The target is the UPF0235 protein ENJ11_10600 from Pseudomonadota, possibly a single domain of it: MKLQIKVIPSSSRDAFAGWLGETLKIKVKAPPEKGRANKAVIKFLEKALQLPKGSISIASGLTASRKTLEIDTHNSVELNEKLRDLTAEG

The starting binder is an antibody Fv: VH: QVQLQQPGAELVKPGTSMKLSCKASGYDFTKRPMHWVKQRPGQGLEWIGMIRPFDLTTKYNENFKSKATLTVDKSSSTAYMQFSSLTSEDSAVYYCVRFKFRYGHPVKLKAYWGQGTTLTVSS VL: DIVLTQSPASLAVSLGQRATISCRASESLLYDGHNNLHWYQQKPGQPPKLLIFRGSNLASGIPVRFSGSGSRTDFTLTINPVEADDVATYYCHQVRNGTWTFGSGTKLEIK

Numbering runs sequentially along each chain, rather than by an antibody scheme. Binder positions are marked VH or VL, and all other residues are the target's. Every structure and binding effect here is a computed prediction, not an experimental finding.

The site joins a strand bearing A15 and F16, helical residues F44, A48 and L86, and the tail ending in E89 and G90. At the start, CDR-H2 supplies most of the contacts. VH F54 rests against F16, F44 and A48. VH D55 lies against A15 and hydrogen-bonds to the F16 backbone, while VH R52 bonds to the backbones of F16 and L86. Around E89, VH H35 bonds to the backbone, VH M50 packs and VH K59 forms a salt bridge. VL V95 touches G90.

Each trial is compared with the incumbent, the best design so far.

Problem 1. Does predicted binding survive a swap of Y to F at VH position 103 intact?

Solution. Yes, it is about the same, and the incumbent stays. This CDR-H3 residue only grazes E81, with either ring. The swap removes just a hydroxyl, which seems to contribute little here.

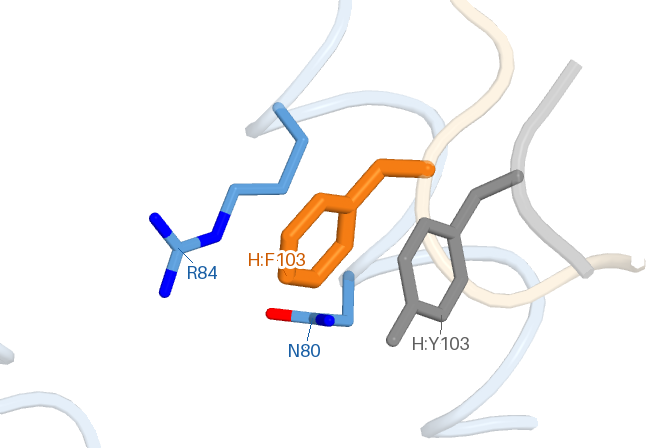
VH Y to F at position 103 near target N80 and R84, with the old side chain gray, the new one orange and target residues blue. Here and below, any dashes link polar atoms that lie close in one sampled model; the description keeps to bonds found in a majority of the models.

Problem 2. What is the expected affinity change for K to D at VH position 59 together with G to T at VL position 98?

Solution. A large decrease, so both swaps are dropped. The variant has no reliable pose from which to read new contacts. Aspartate puts a negative charge where VH K59 pairs with E89, and threonine adds bulk where VL G98, in CDR-L3, brushes E89 and G90. Repulsion, crowding or both could be responsible.

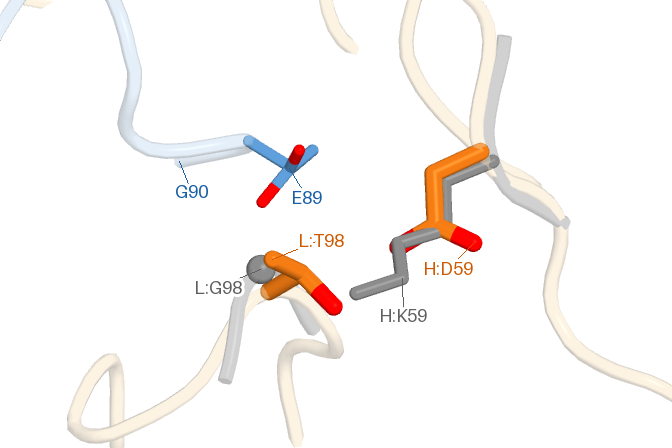
VH K to D at position 59 and VL G to T at position 98, laid onto the earlier pose, with target E89 and G90.

Problem 3. If the binder carried D to E at VH position 55 and Y to D at VH position 103, would its predicted binding get stronger?

Solution. No, it would weaken greatly, and the incumbent stands. The model cannot place this variant with confidence. Glutamate keeps the charge of VH D55 but may be too long to preserve its bond to the F16 backbone. The other swap brings an acid close to the acidic E81. Their effects cannot be separated.

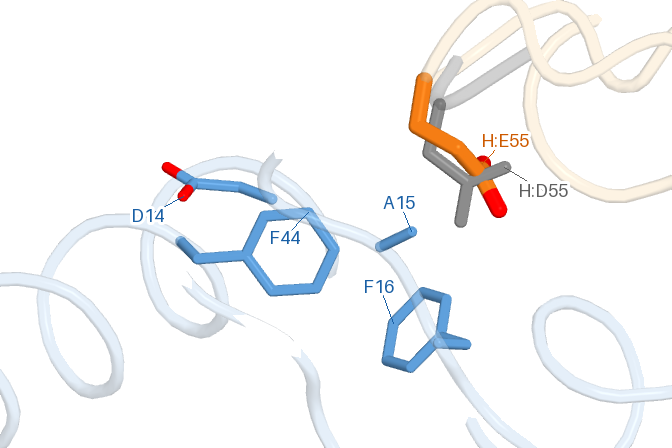
VH D to E at position 55, with target D14, A15, F16 and F44.

Problem 4. With R to K at VH position 32 and H to D at VH position 35, is the variant predicted to retain less affinity than the incumbent?

Solution. Yes, far less, and it is set aside. No dependable pose emerges. Of these CDR-H1 residues, VH R32 only skims D85, and lysine preserves its charge. VH H35 bonds to the E89 backbone, where aspartate could lose the bond and repel the glutamate. That is the likelier culprit, though neither swap is tested alone.

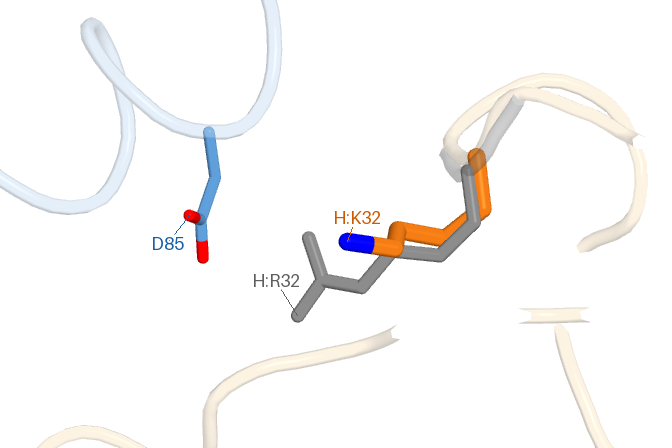
VH R to K at position 32, laid onto the earlier pose, with target D85.

Problem 5. Does modelled binding come through D to W at VH position 55 and K to R at VH position 59 intact?

Solution. No, it weakens sharply, and neither swap is kept. The variant's placement is uncertain. Arginine could in principle still pair with E89. Tryptophan, however, replaces a small polar group beside A15 and F16 with a bulky ring, which may not fit.

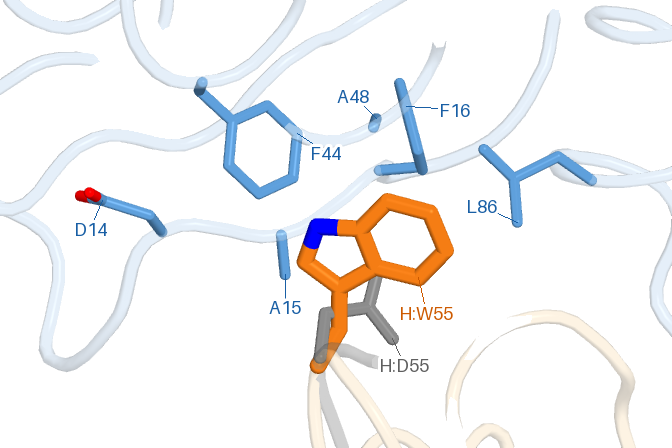
VH D to W at position 55, laid onto the earlier pose, with target D14, A15, F16, F44, A48 and L86.

Problem 6. What affinity change is expected from D to G at VH position 55 plus Y to E at VH position 103?

Solution. A steep decrease, leaving the incumbent in place. No convincing complex is predicted. Glycine removes the side chain that lies against A15 and the F16 backbone, and may loosen the loop. Glutamate sets a negative charge near E81. Either could do the damage.

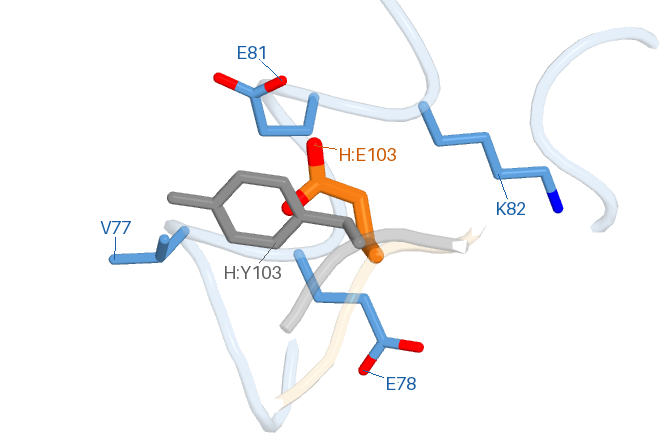
VH Y to E at position 103, laid onto the earlier pose, with target V77, E78, E81 and K82.

Problem 7. If the binder carried F to Y at VH position 54, would its computed binding strengthen?

Solution. No, it would weaken, and phenylalanine stays. The original ring sits against the nonpolar F16, F44 and A48, while the tyrosine variant lacks a trustworthy pose. An added hydroxyl needs room and a hydrogen-bond partner, and this patch may offer neither.

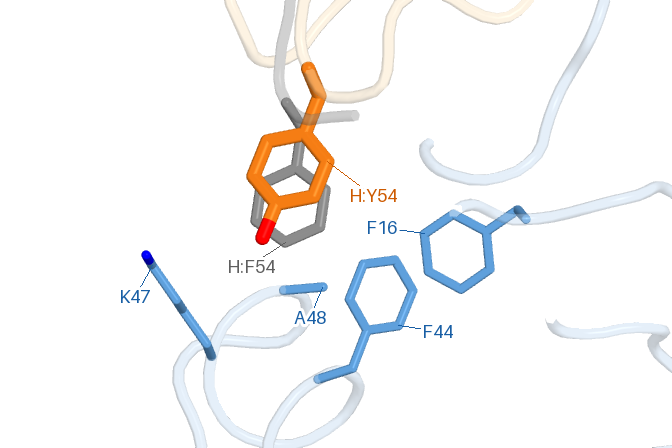
VH F to Y at position 54, with target F16, F44, K47 and A48.

Problem 8. Does the variant with V to T at VH position 107 retain less predicted affinity than the incumbent?

Solution. No, it holds more and becomes the incumbent. Neither residue makes lasting contact with the target from this CDR-H3 position. Elsewhere, VH H35 gains a bond to the G90 backbone, VH F54 reaches L86, and the VH Y103 backbone bonds to D85. Threonine resembles valine in shape but is more polar, and may alter how the loop settles. The contacts do not reveal the mechanism.

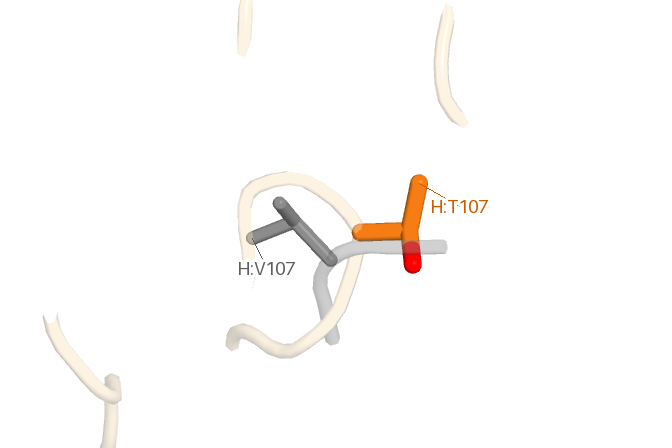
VH V to T at position 107, with no target residue close enough to draw.

Problem 9. Does predicted binding survive R to L at VL position 96?

Solution. Yes, essentially intact, but with no gain the swap is not adopted. In this pose neither side chain steadily engages the target, which probably explains why the charge is dispensable. The bond from VH H35 to G90 disappears at no evident cost.

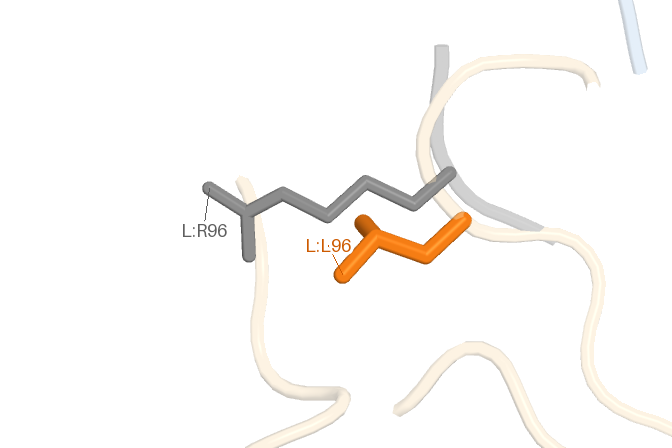
VL R to L at position 96, with no target residue near enough to show.

Problem 10. What is the expected affinity change for F to M at VH position 54 combined with G to R at VL position 98?

Solution. A large decrease, and the pair is discarded. The model settles on no credible pose. Methionine is nonpolar but more flexible than the ring that covers F16, F44, A48 and L86. Arginine might seem suited to the nearby E89, yet may not fit in place of glycine. The loss cannot be assigned to either swap.

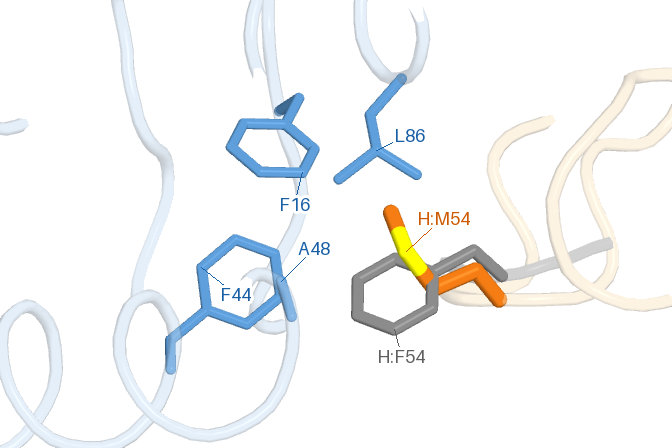
VH F to M at position 54, with target F16, F44, A48 and L86.

Problem 11. With F to L at VH position 54 and G to Y at VH position 104, would predicted binding get stronger?

Solution. No, it would stay about the same, so the incumbent remains. Leucine keeps F16, A48 and L86 but loses F44. Where glycine has no steady contact, VH Y104 bonds to N80 and lies against E81 and R84. VH R102 also picks up packing on E81, while VH Y103 loses it. A nonaromatic side chain can evidently occupy the nonpolar patch, although the tyrosine may be offsetting a cost.

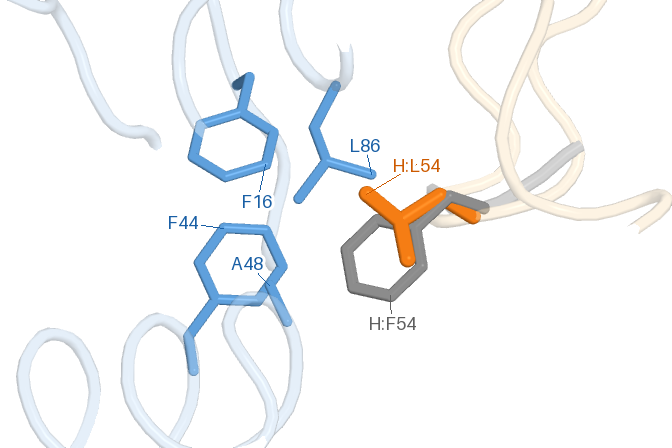
VH F to L at position 54, with target F16, F44, A48 and L86.

Problem 12. Is the variant with P to N at VH position 33 and D to T at VH position 55 expected to retain less affinity than the incumbent?

Solution. Yes, much less, and both swaps are left behind. Its position on the target is unresolved. VH P33 rests on E89 and probably stiffens CDR-H1, as asparagine would not. VH D55 meets A15 and the F16 backbone, and bonds to R13 through its own backbone. Branched, neutral threonine may disturb that arrangement, but the swaps are not tested separately.

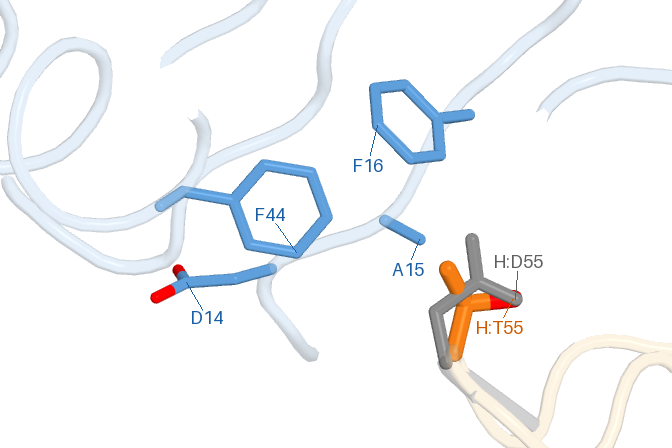
VH D to T at position 55, laid onto the earlier pose, with target D14, A15, F16 and F44.

Problem 13. Does computed binding survive R to G at VH position 52 intact?

Solution. No, it weakens greatly, and arginine stays. In the incumbent, VH R52 bonds to the F16 backbone and forms a salt bridge with E89, linking strand and tail. Glycine has no side chain to do either, and no firm pose is found. Because the swap is made alone, it is good evidence that this arginine is an anchor.

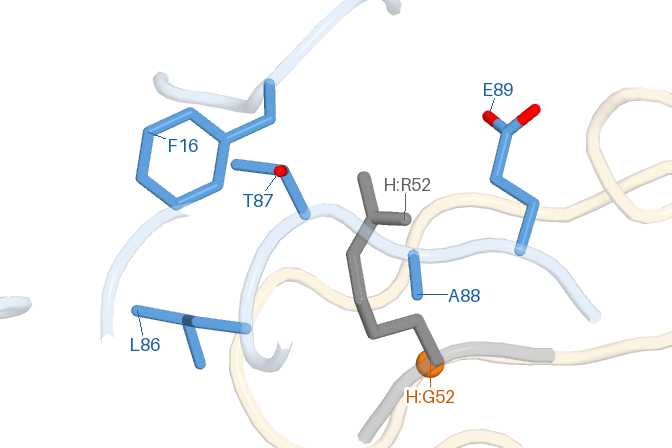
VH R to G at position 52, laid onto the earlier pose, with target F16, L86, T87, A88 and E89.

Problem 14. What affinity change is expected from K to Q at VH position 31 and R to H at VH position 32?

Solution. A large increase, and this variant becomes the incumbent. VH K31 only grazes D85 and L86, whereas glutamine packs against Q50. VH R32 has a salt bridge, packing and a backbone hydrogen bond with D85, which histidine merely brushes.

The pose shifts as well. VH P33 moves from E89 to L86 and A88, and VH R52 gains packing on F16. VH M50 leaves E89, and VH H35 loses its bond to G90. Shorter, less charged side chains may allow a better overall seating, worth more than the salt bridge. The credit belongs to the pair.

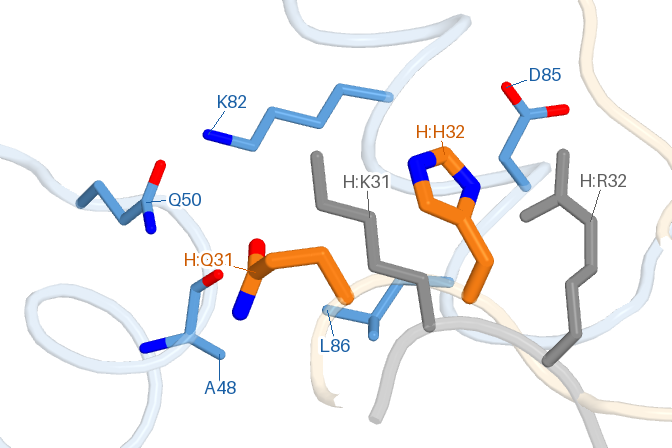
VH K to Q at position 31 and R to H at position 32, with target A48, Q50, K82, D85 and L86.

Problem 15. If the binder carried F to N at VH position 101 and G to Y at VH position 104, would its predicted binding get stronger?

Solution. No, it would weaken, and the incumbent holds. VH F101 lies across E81, D85 and G90 and bonds to D85 through its backbone, while asparagine only skims D85 and G90. VH Y104 adds packing on N80.

The binder shifts, so that VH P33 loses L86 and A88 and VH Y103 loses E78. It gains bonds from VH Q31 and VH R52 to the A48 and T87 backbones, respectively, and a salt bridge from VH K59 to E89. These apparently fail to compensate. Losing the VH F101 ring is a plausible cause, but the swap is not isolated.

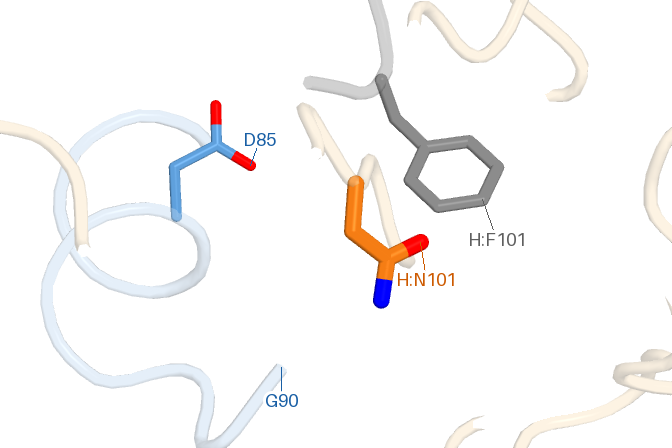
VH F to N at position 101, with target D85 and G90.

The best design comes from trial 14 and is predicted to bind far better than the start, with a confidently modelled interface. It carries three VH swaps: K to Q at position 31, R to H at position 32 and V to T at position 107.

Its sequence is: VH: QVQLQQPGAELVKPGTSMKLSCKASGYDFTQHPMHWVKQRPGQGLEWIGMIRPFDLTTKYNENFKSKATLTVDKSSSTAYMQFSSLTSEDSAVYYCVRFKFRYGHPTKLKAYWGQGTTLTVSS VL: DIVLTQSPASLAVSLGQRATISCRASESLLYDGHNNLHWYQQKPGQPPKLLIFRGSNLASGIPVRFSGSGSRTDFTLTINPVEADDVATYYCHQVRNGTWTFGSGTKLEIK

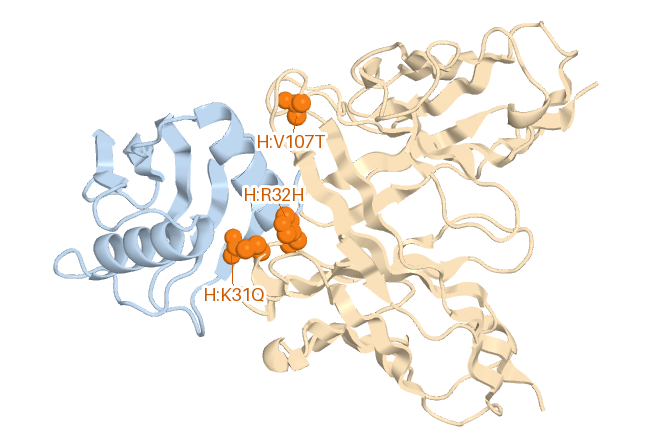
The final complex, with the target pale blue, the binder pale orange and the side chains that differ from the start as orange spheres.

For this target, the predictions favor a CDR-H2 core with three kinds of side chain. VH position 54 suits a nonpolar residue against F16, F44 and A48: phenylalanine, or possibly leucine. VH position 52 suits a long hydrogen-bond donor, with arginine finally lying on F16 and L86 and bonding to the L86 backbone. VH position 55 appears to suit a short acid at the F16 backbone, though every replacement comes with a second swap.

Around that core, the models favor VH Q31 and VH H32 together, VH P33 on L86 and A88, and VH T107 away from the interface. The rings of VH F101 and VH Y103 cover the helix from E78 to D85. In the final pose, VL Y31, VL V95 and VL R96 meet the tail, VL N97 reaches G18 and W19, and VL G98 bonds backbone to backbone with A88. VL D32 and VL R54 complement the charges of R84 and E81, although neither is tested.

The predictions argue most directly against a hydroxyl on the ring at VH position 54 and against removing the side chain of VH R52. Less certainly, they disfavor new acids near E81 or E89, bulk at VL position 98 and a small polar residue at VH position 101. They favor the fit of the whole interface over preserving any particular salt bridge.